Biochemist: The target is tRNA(Met) cytidine acetyltransferase TmcA, from Actinomycetes.

Target sequence: MTIVRATEELIPELLASVGALFAEDGGRHDPVMDADWPRRHGAVYYRELLGDDAALILLARADAGPAGHLVGRLRTSELRPGARVAVLESMRVAERSRRAGVGSALVAEFTEWAAENSATEFRVTAFAANEAAIAFYRSHGFTPFELTLRRG

Starting binder: SGNVSPEEARELYILYRRLARMEEELERIVRGLGLPYPKIDREFQAILRRFLERLETESIEDAKRAFMEELRRLFEKWGIPEKDFRRLEDILN

In silico complex, binder last:
């Protein structure tokens, strides 16, 4: 298993992985979510991130083929001038690869990149109903920070 | 300066919380429209910095008016719908 930085040529592989994530998360947790976003807007968005020093795009590769992705971004805000937040924006591990440590390897590389870029804290957002993702992030040191409640 | 009354401190705290909510909503709006969020966010942060500077010398009401005018121009520049501008306006007020 290897982890590589994405390039323009690898954007289609990234979009396939992101698309699968949207189908899994949106289809199960928020049926009105725009699950088609990666097809409509993803290529433009991720190409822009490739040129951004404050962004990280990782692809995991296994012998059997693509194994997953991680997209990270650094955020700063005039409201919190001492904070550089490493945001884990998107991550998916292919089902066939989920018991092989791919997720942990992706997070380890993200953590190293964040440290190299002087991140002061980490953030990830997951659907509240996605217990597996929440358990995974907790095992990597994430703890609850904010809760969004909605009434529909 | 560091000589603000307890009332002024509370008012500023509420304002900062509303601004944080606007940052989150801006991201949701811009990404939902497929626009280049990192570029737009940099422009928004410049607008926010000027707002925070104005608060040092102007009334909150005057500073808010200038801030919303700059934000409207940003939305017009990027073609972001009026309904989305009003959503941010509602958060601030």

Structural biologist: Every structure and outcome here is computed, not measured.

Biochemist: The first trial pairs E23A with P36S. Binder Glu23 hydrogen-bonds to target Ser77 and rests against Leu79; binder Pro36 meets target Glu48. Does binding drop?

Structural biologist: Yes, predicted binding drops sharply, with no reliable pose. Losing the hydrogen bond or the loop's rigid proline could be responsible.

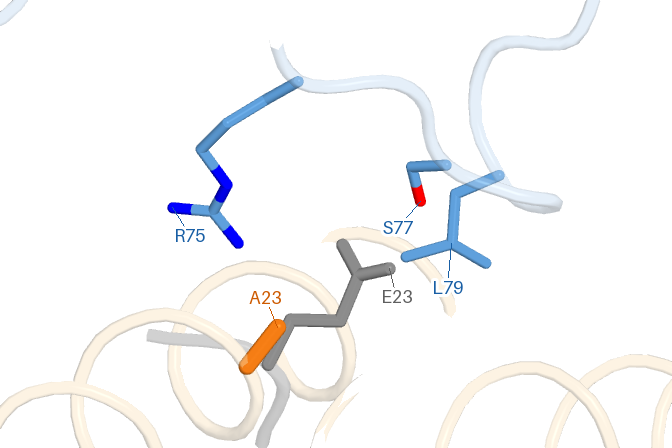
E23A near target Arg75, Ser77 and Leu79, with the old side chain gray, the new orange and target residues blue. Each close-up shows one of several predicted models, with close polar atoms joined by dashes; some don't hold up in repeat predictions, and the text doesn't count them.

Biochemist: Binder Arg31 hydrogen-bonds to target Trp37 and Tyr45 and salt-bridges Glu89; binder Gln45 hydrogen-bonds to target Glu78's backbone. How do R31Y and Q45R change affinity?

Structural biologist: They probably lower it greatly. No convincing complex emerges, and either replacement might disrupt those polar contacts.

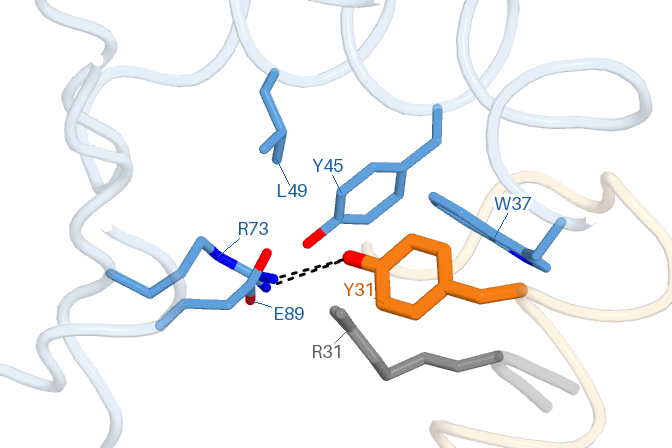
R31Y with target Trp37, Tyr45, Leu49, Arg73 and Glu89.

Biochemist: Binder Glu24 lies near the similarly charged target Glu146. How does E24D compare with the parent, our best design so far?

Structural biologist: It is predicted to bind about equally. Asp24 salt-bridges target Arg75 without evident benefit, so the parent stays.

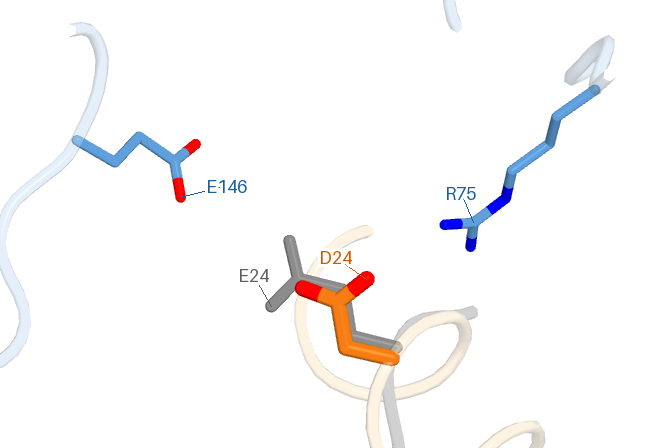
E24D with target Arg75 and Glu146.

Biochemist: Suppose E23I alone replaced the glutamate touching target Ser77 and Leu79. Would the binder be poorer?

Structural biologist: Yes, much poorer in the prediction, and its placement is uncertain. Isoleucine, like alanine, cannot hydrogen-bond to Ser77, suggesting that this site needs polarity.

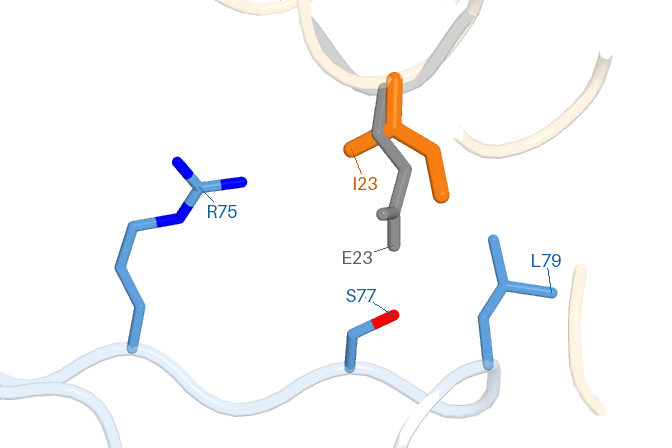
E23I, overlaid on the parent's pose, with target Arg75, Ser77 and Leu79.

Biochemist: Binder Lys39 salt-bridges target Glu48. Does K39H weaken binding?

Structural biologist: Yes, predicted binding falls, without a dependable pose. Shorter, mostly neutral histidine may be a poor partner for that glutamate.

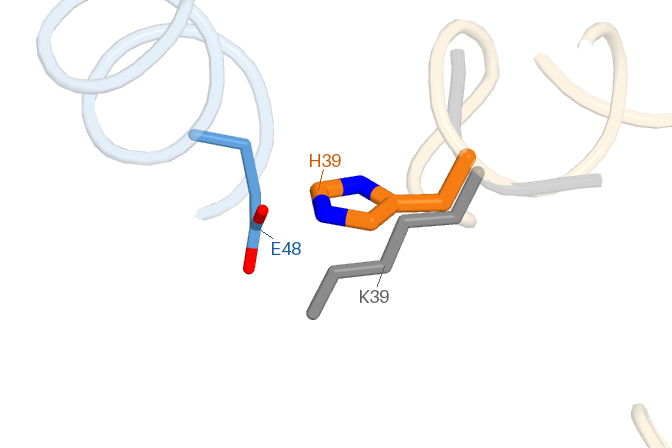
K39H with target Glu48.

Biochemist: Binder Pro38 packs against target Leu49, and binder Gln45 bonds to target Glu78's backbone. What do P38K and Q45H do to affinity?

Structural biologist: They probably cut it steeply, leaving the pose unresolved. Lysine may suit the nonpolar contact badly, or histidine may miss the backbone.

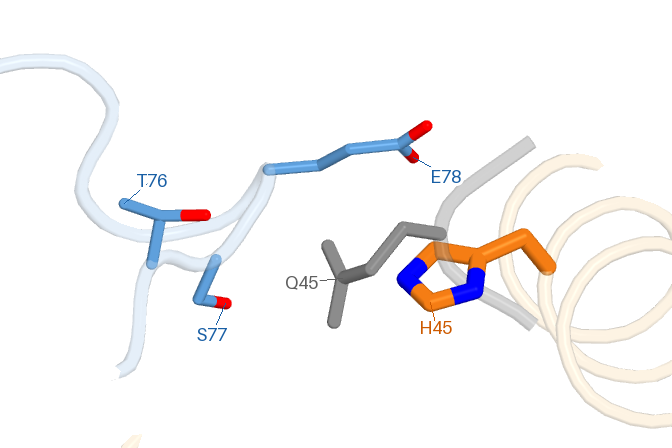
Q45H with target Thr76, Ser77 and Glu78.

Biochemist: E23I with R31L changes the binder's contacts to target Ser77, Tyr45 and Glu89. How does that compare?

Structural biologist: Modelled binding is far weaker, with no settled pose. E23I does that alone, so we learn little about Leu31.

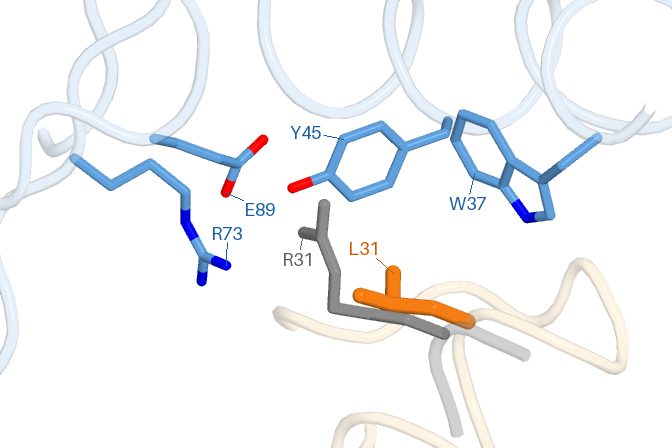
R31L with target Trp37, Tyr45, Arg73 and Glu89.

Biochemist: Suppose we had R31Q and L33M. Binder Arg31 engages target Trp37, Tyr45 and Glu89, while binder Leu33 grazes target His41. A poorer binder?

Structural biologist: No, predicted to be about as good, and the parent stays. Gln31 hydrogen-bonds to all three partners, and Met33 makes a backbone hydrogen bond with His41. Hydrogen bonding may matter more than charge at position 31, though Met33 could be compensating.

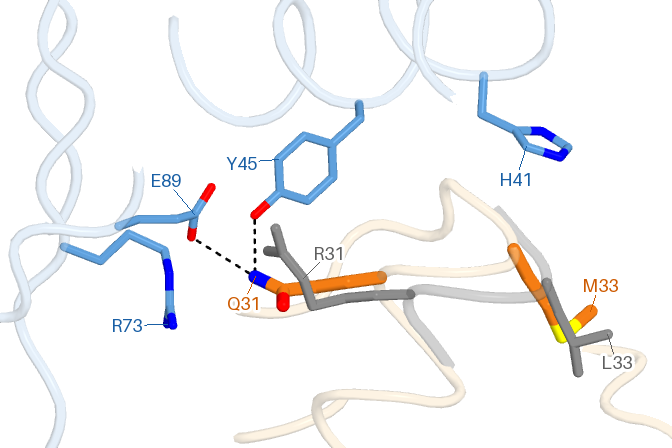
R31Q and L33M with target His41, Tyr45, Arg73 and Glu89.

Biochemist: Binder Lys39 pairs with target Glu48, and binder Leu48 lies against target Glu78 and Leu79. Do K39I and L48V reduce binding?

Structural biologist: Yes, heavily, according to a prediction that yields no trustworthy pose. Isoleucine cannot form the salt bridge and valine has less reach; either could matter.

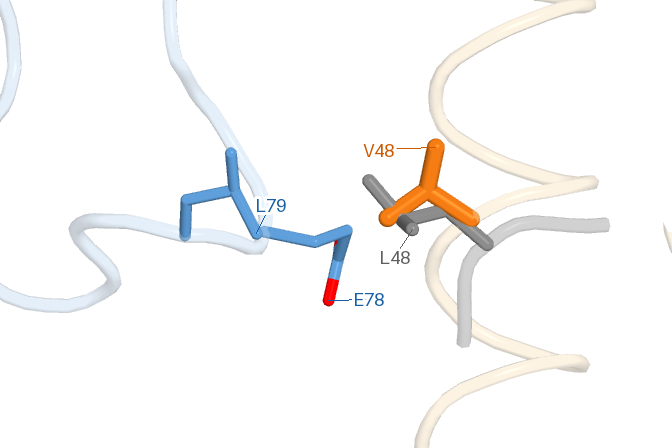
L48V with target Glu78 and Leu79.

Biochemist: Binder Leu26 has no consistent target contact; binder Tyr37 leans on target Arg73. How do L26F and Y37F affect affinity?

Structural biologist: They probably raise it, and this becomes the parent. Phe37 packs against both Arg73 and Arg75, and binder Glu27 no longer sits near target Glu89's like charge. Aromatic rings suit arginine's flat, charged group, but Phe26, still without steady contact, might help indirectly.

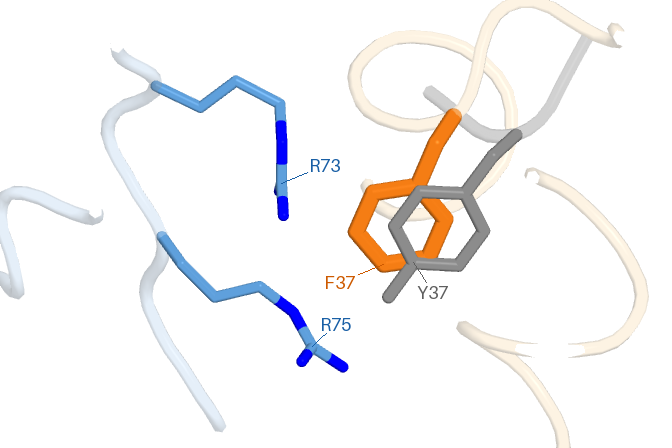
Y37F with target Arg73 and Arg75.

Biochemist: Binder Ala20 only brushes target Leu79. How does A20H compare with the parent?

Structural biologist: It is expected to bind more tightly and is carried forward. His20 also just brushes Leu79, so the contacts don't explain the gain.

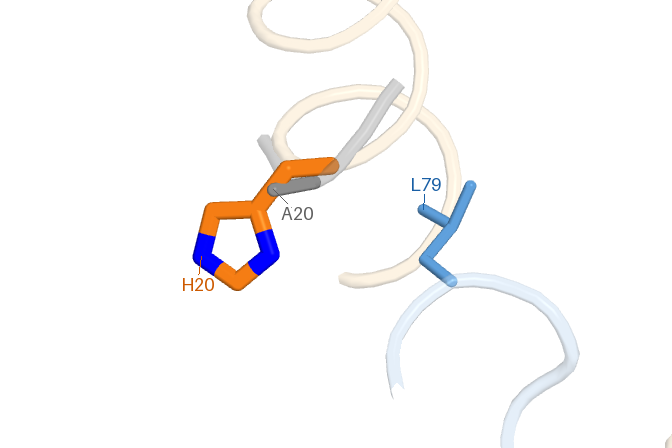
A20H with target Leu79.

Biochemist: Binder Tyr16 covers target Leu79, and binder Leu33 skims target His41. Would Y16D with L33Q make a poorer binder?

Structural biologist: Yes, a far poorer one in the model, with no credible pose. Putting a charge against leucine is a plausible cause, but Gln33 may contribute.

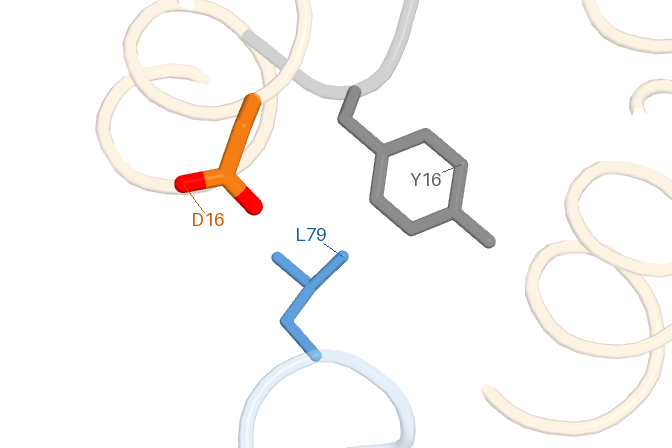
Y16D with target Leu79.

Biochemist: In this parent, binder Lys39 only lightly touches target Asp52. Does K39R lower binding?

Structural biologist: Yes, the prediction is weaker. Yet Arg39 salt-bridges target Glu48, and binder Leu52 gains packing against target Leu79. These contacts leave the loss unexplained, but positive charge alone appears insufficient.

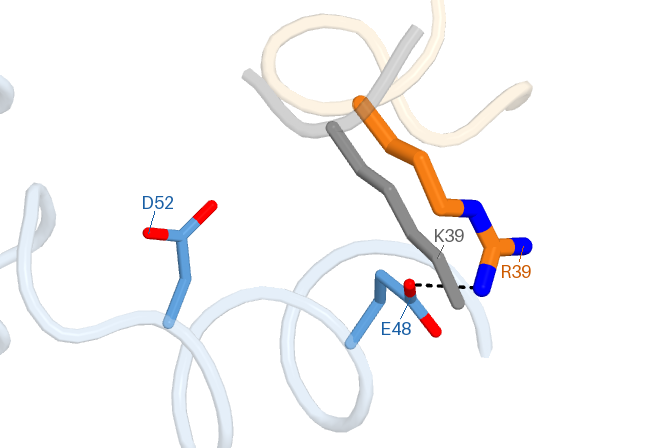
K39R with target Glu48 and Asp52.

Biochemist: Now K39R, at that light contact with target Asp52, comes with P6S; binder Pro6 has no steady target partner. What happens to affinity?

Structural biologist: It probably falls. Arg39 again pairs with target Glu48, while Ser6 finds no partner and offers no apparent rescue.

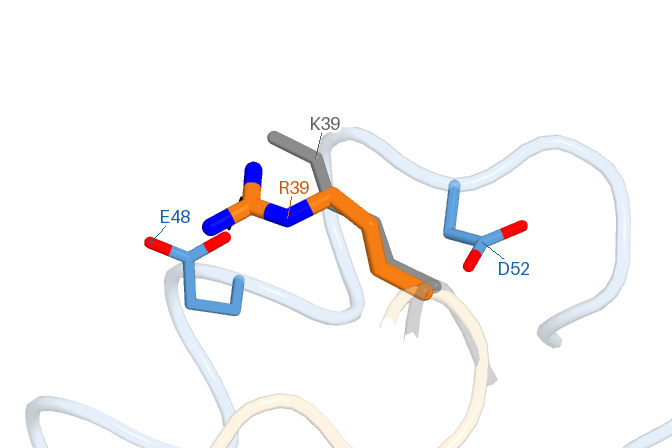
K39R with target Glu48 and Asp52.

Biochemist: Binder Glu24 still neighbors target Glu146, and binder Arg87 makes no lasting target contact. How does E24D with R87Q compare?

Structural biologist: Predicted binding is tighter, making this the parent. Neither new residue holds a target contact, but binder His20 and Leu52 now pack against target Leu79. Less repulsion from Glu146 might help, although E24D alone was neutral earlier, so neither replacement can take the credit.

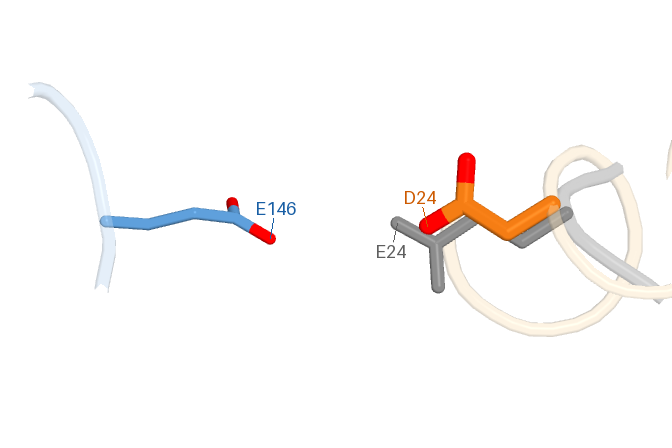
E24D with target Glu146.

Biochemist: Binder Asp41 salt-bridges target Arg75. Would D41V make a poorer binder?

Structural biologist: No, about as good by prediction, so the parent stays. Val41 has no steady contact, and some packing shifts, but binder Glu23 and Asp24 now pair with Arg75, perhaps compensating.

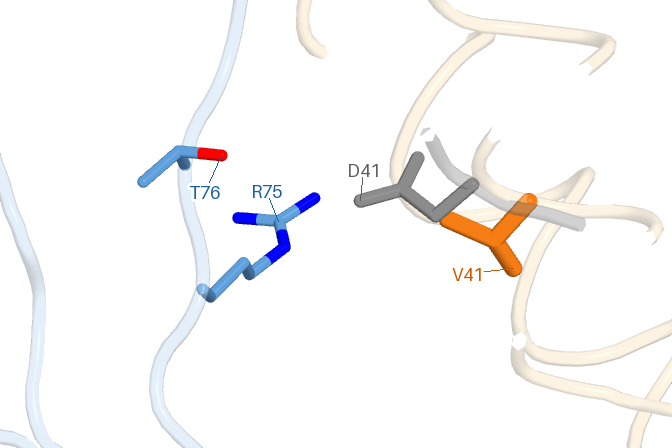
D41V with target Arg75 and Thr76.

Biochemist: Binder Pro38 sits against target Leu49, and binder Arg42 salt-bridges target Asp52. Does binding drop with P38S and R42P?

Structural biologist: Yes, the computed drop is large and the pose indeterminate. Serine offers less nonpolar surface, while proline at 42 removes a charge and may distort the second helix.

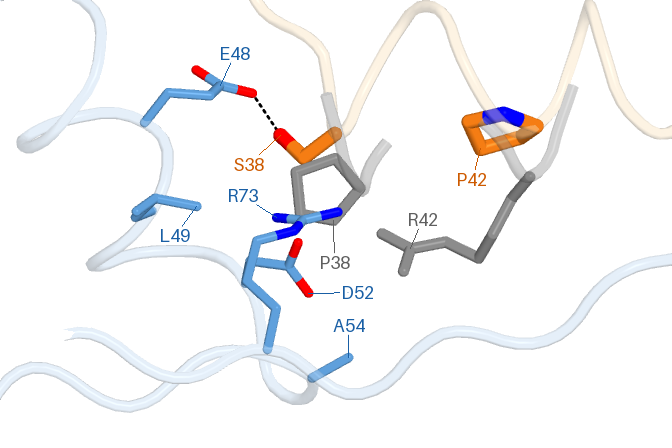
P38S and R42P with target Glu48, Leu49, Asp52, Ala54 and Arg73.

Biochemist: Binder Phe37 packs against target Arg73 and Arg75. How does F37R change affinity?

Structural biologist: It probably lowers it greatly. Arg37 hydrogen-bonds to target Tyr45 and salt-bridges Glu89, but sits near Arg73's positive charge. Binder Leu33, Pro38 and Asp41 lose their contacts with target His41, Leu49 and Arg75, respectively. Repulsion and lost packing likely outweigh the new bonds.

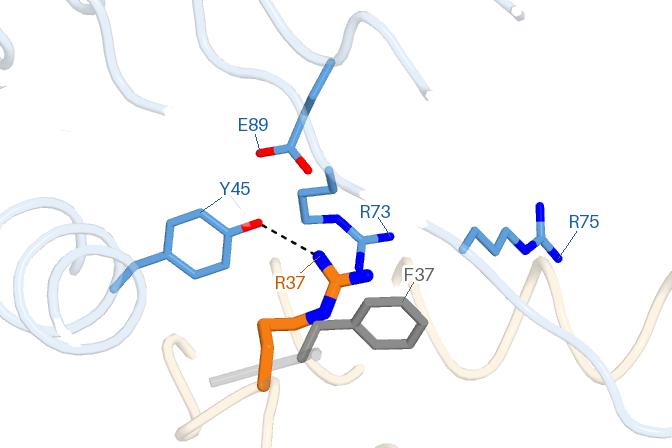
F37R with target Tyr45, Arg73, Arg75 and Glu89.

Biochemist: Which design is best overall?

Structural biologist: The one carrying A20H, E24D, L26F, Y37F and R87Q. It is predicted to bind far better than the start, with a confidently modelled interface.

Final sequence: SGNVSPEEARELYILYRRLHRMEDEFERIVRGLGLPFPKIDREFQAILRRFLERLETESIEDAKRAFMEELRRLFEKWGIPEKDFRQLEDILN

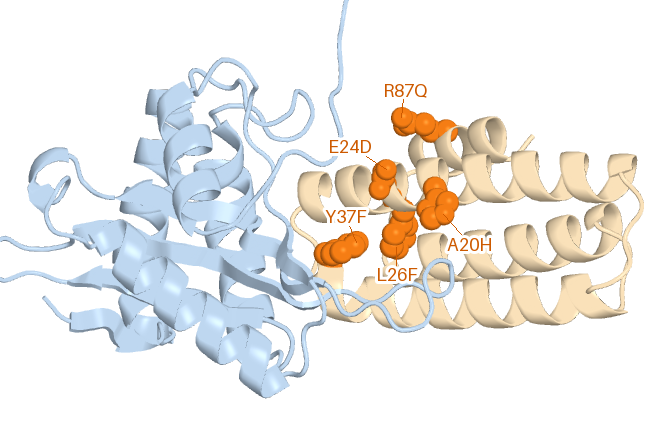
The final complex, target pale blue and binder pale orange, with side chains that differ from the start as orange spheres.

Biochemist: What does this target want from a binder?

Structural biologist: The predictions favor enclosing target Leu79 with the rings and leucines of binder Tyr16, Leu19, His20, Leu48 and Leu52. On the same target loop, Ser77 and the Glu78 backbone take hydrogen bonds from binder Glu23 and Gln45.

Target Arg73 and Arg75 suit an aromatic ring at binder position 37, with acidic Glu27 nearby; Asp41 appears replaceable. Binder position 31 favors a hydrogen-bonding side chain toward target Tyr45 and Glu89. Binder Pro36 and Pro38 pack against target Glu48 and Leu49, and binder Arg42 supplies the positive charge for target Asp52.

The predictions argue against a nonpolar residue at binder position 23, arginine at 37, and histidine or arginine in place of Lys39. Replacements at 16, 36, 38, 42, 45 and 48 fared badly only in pairs, so those warnings are less certain.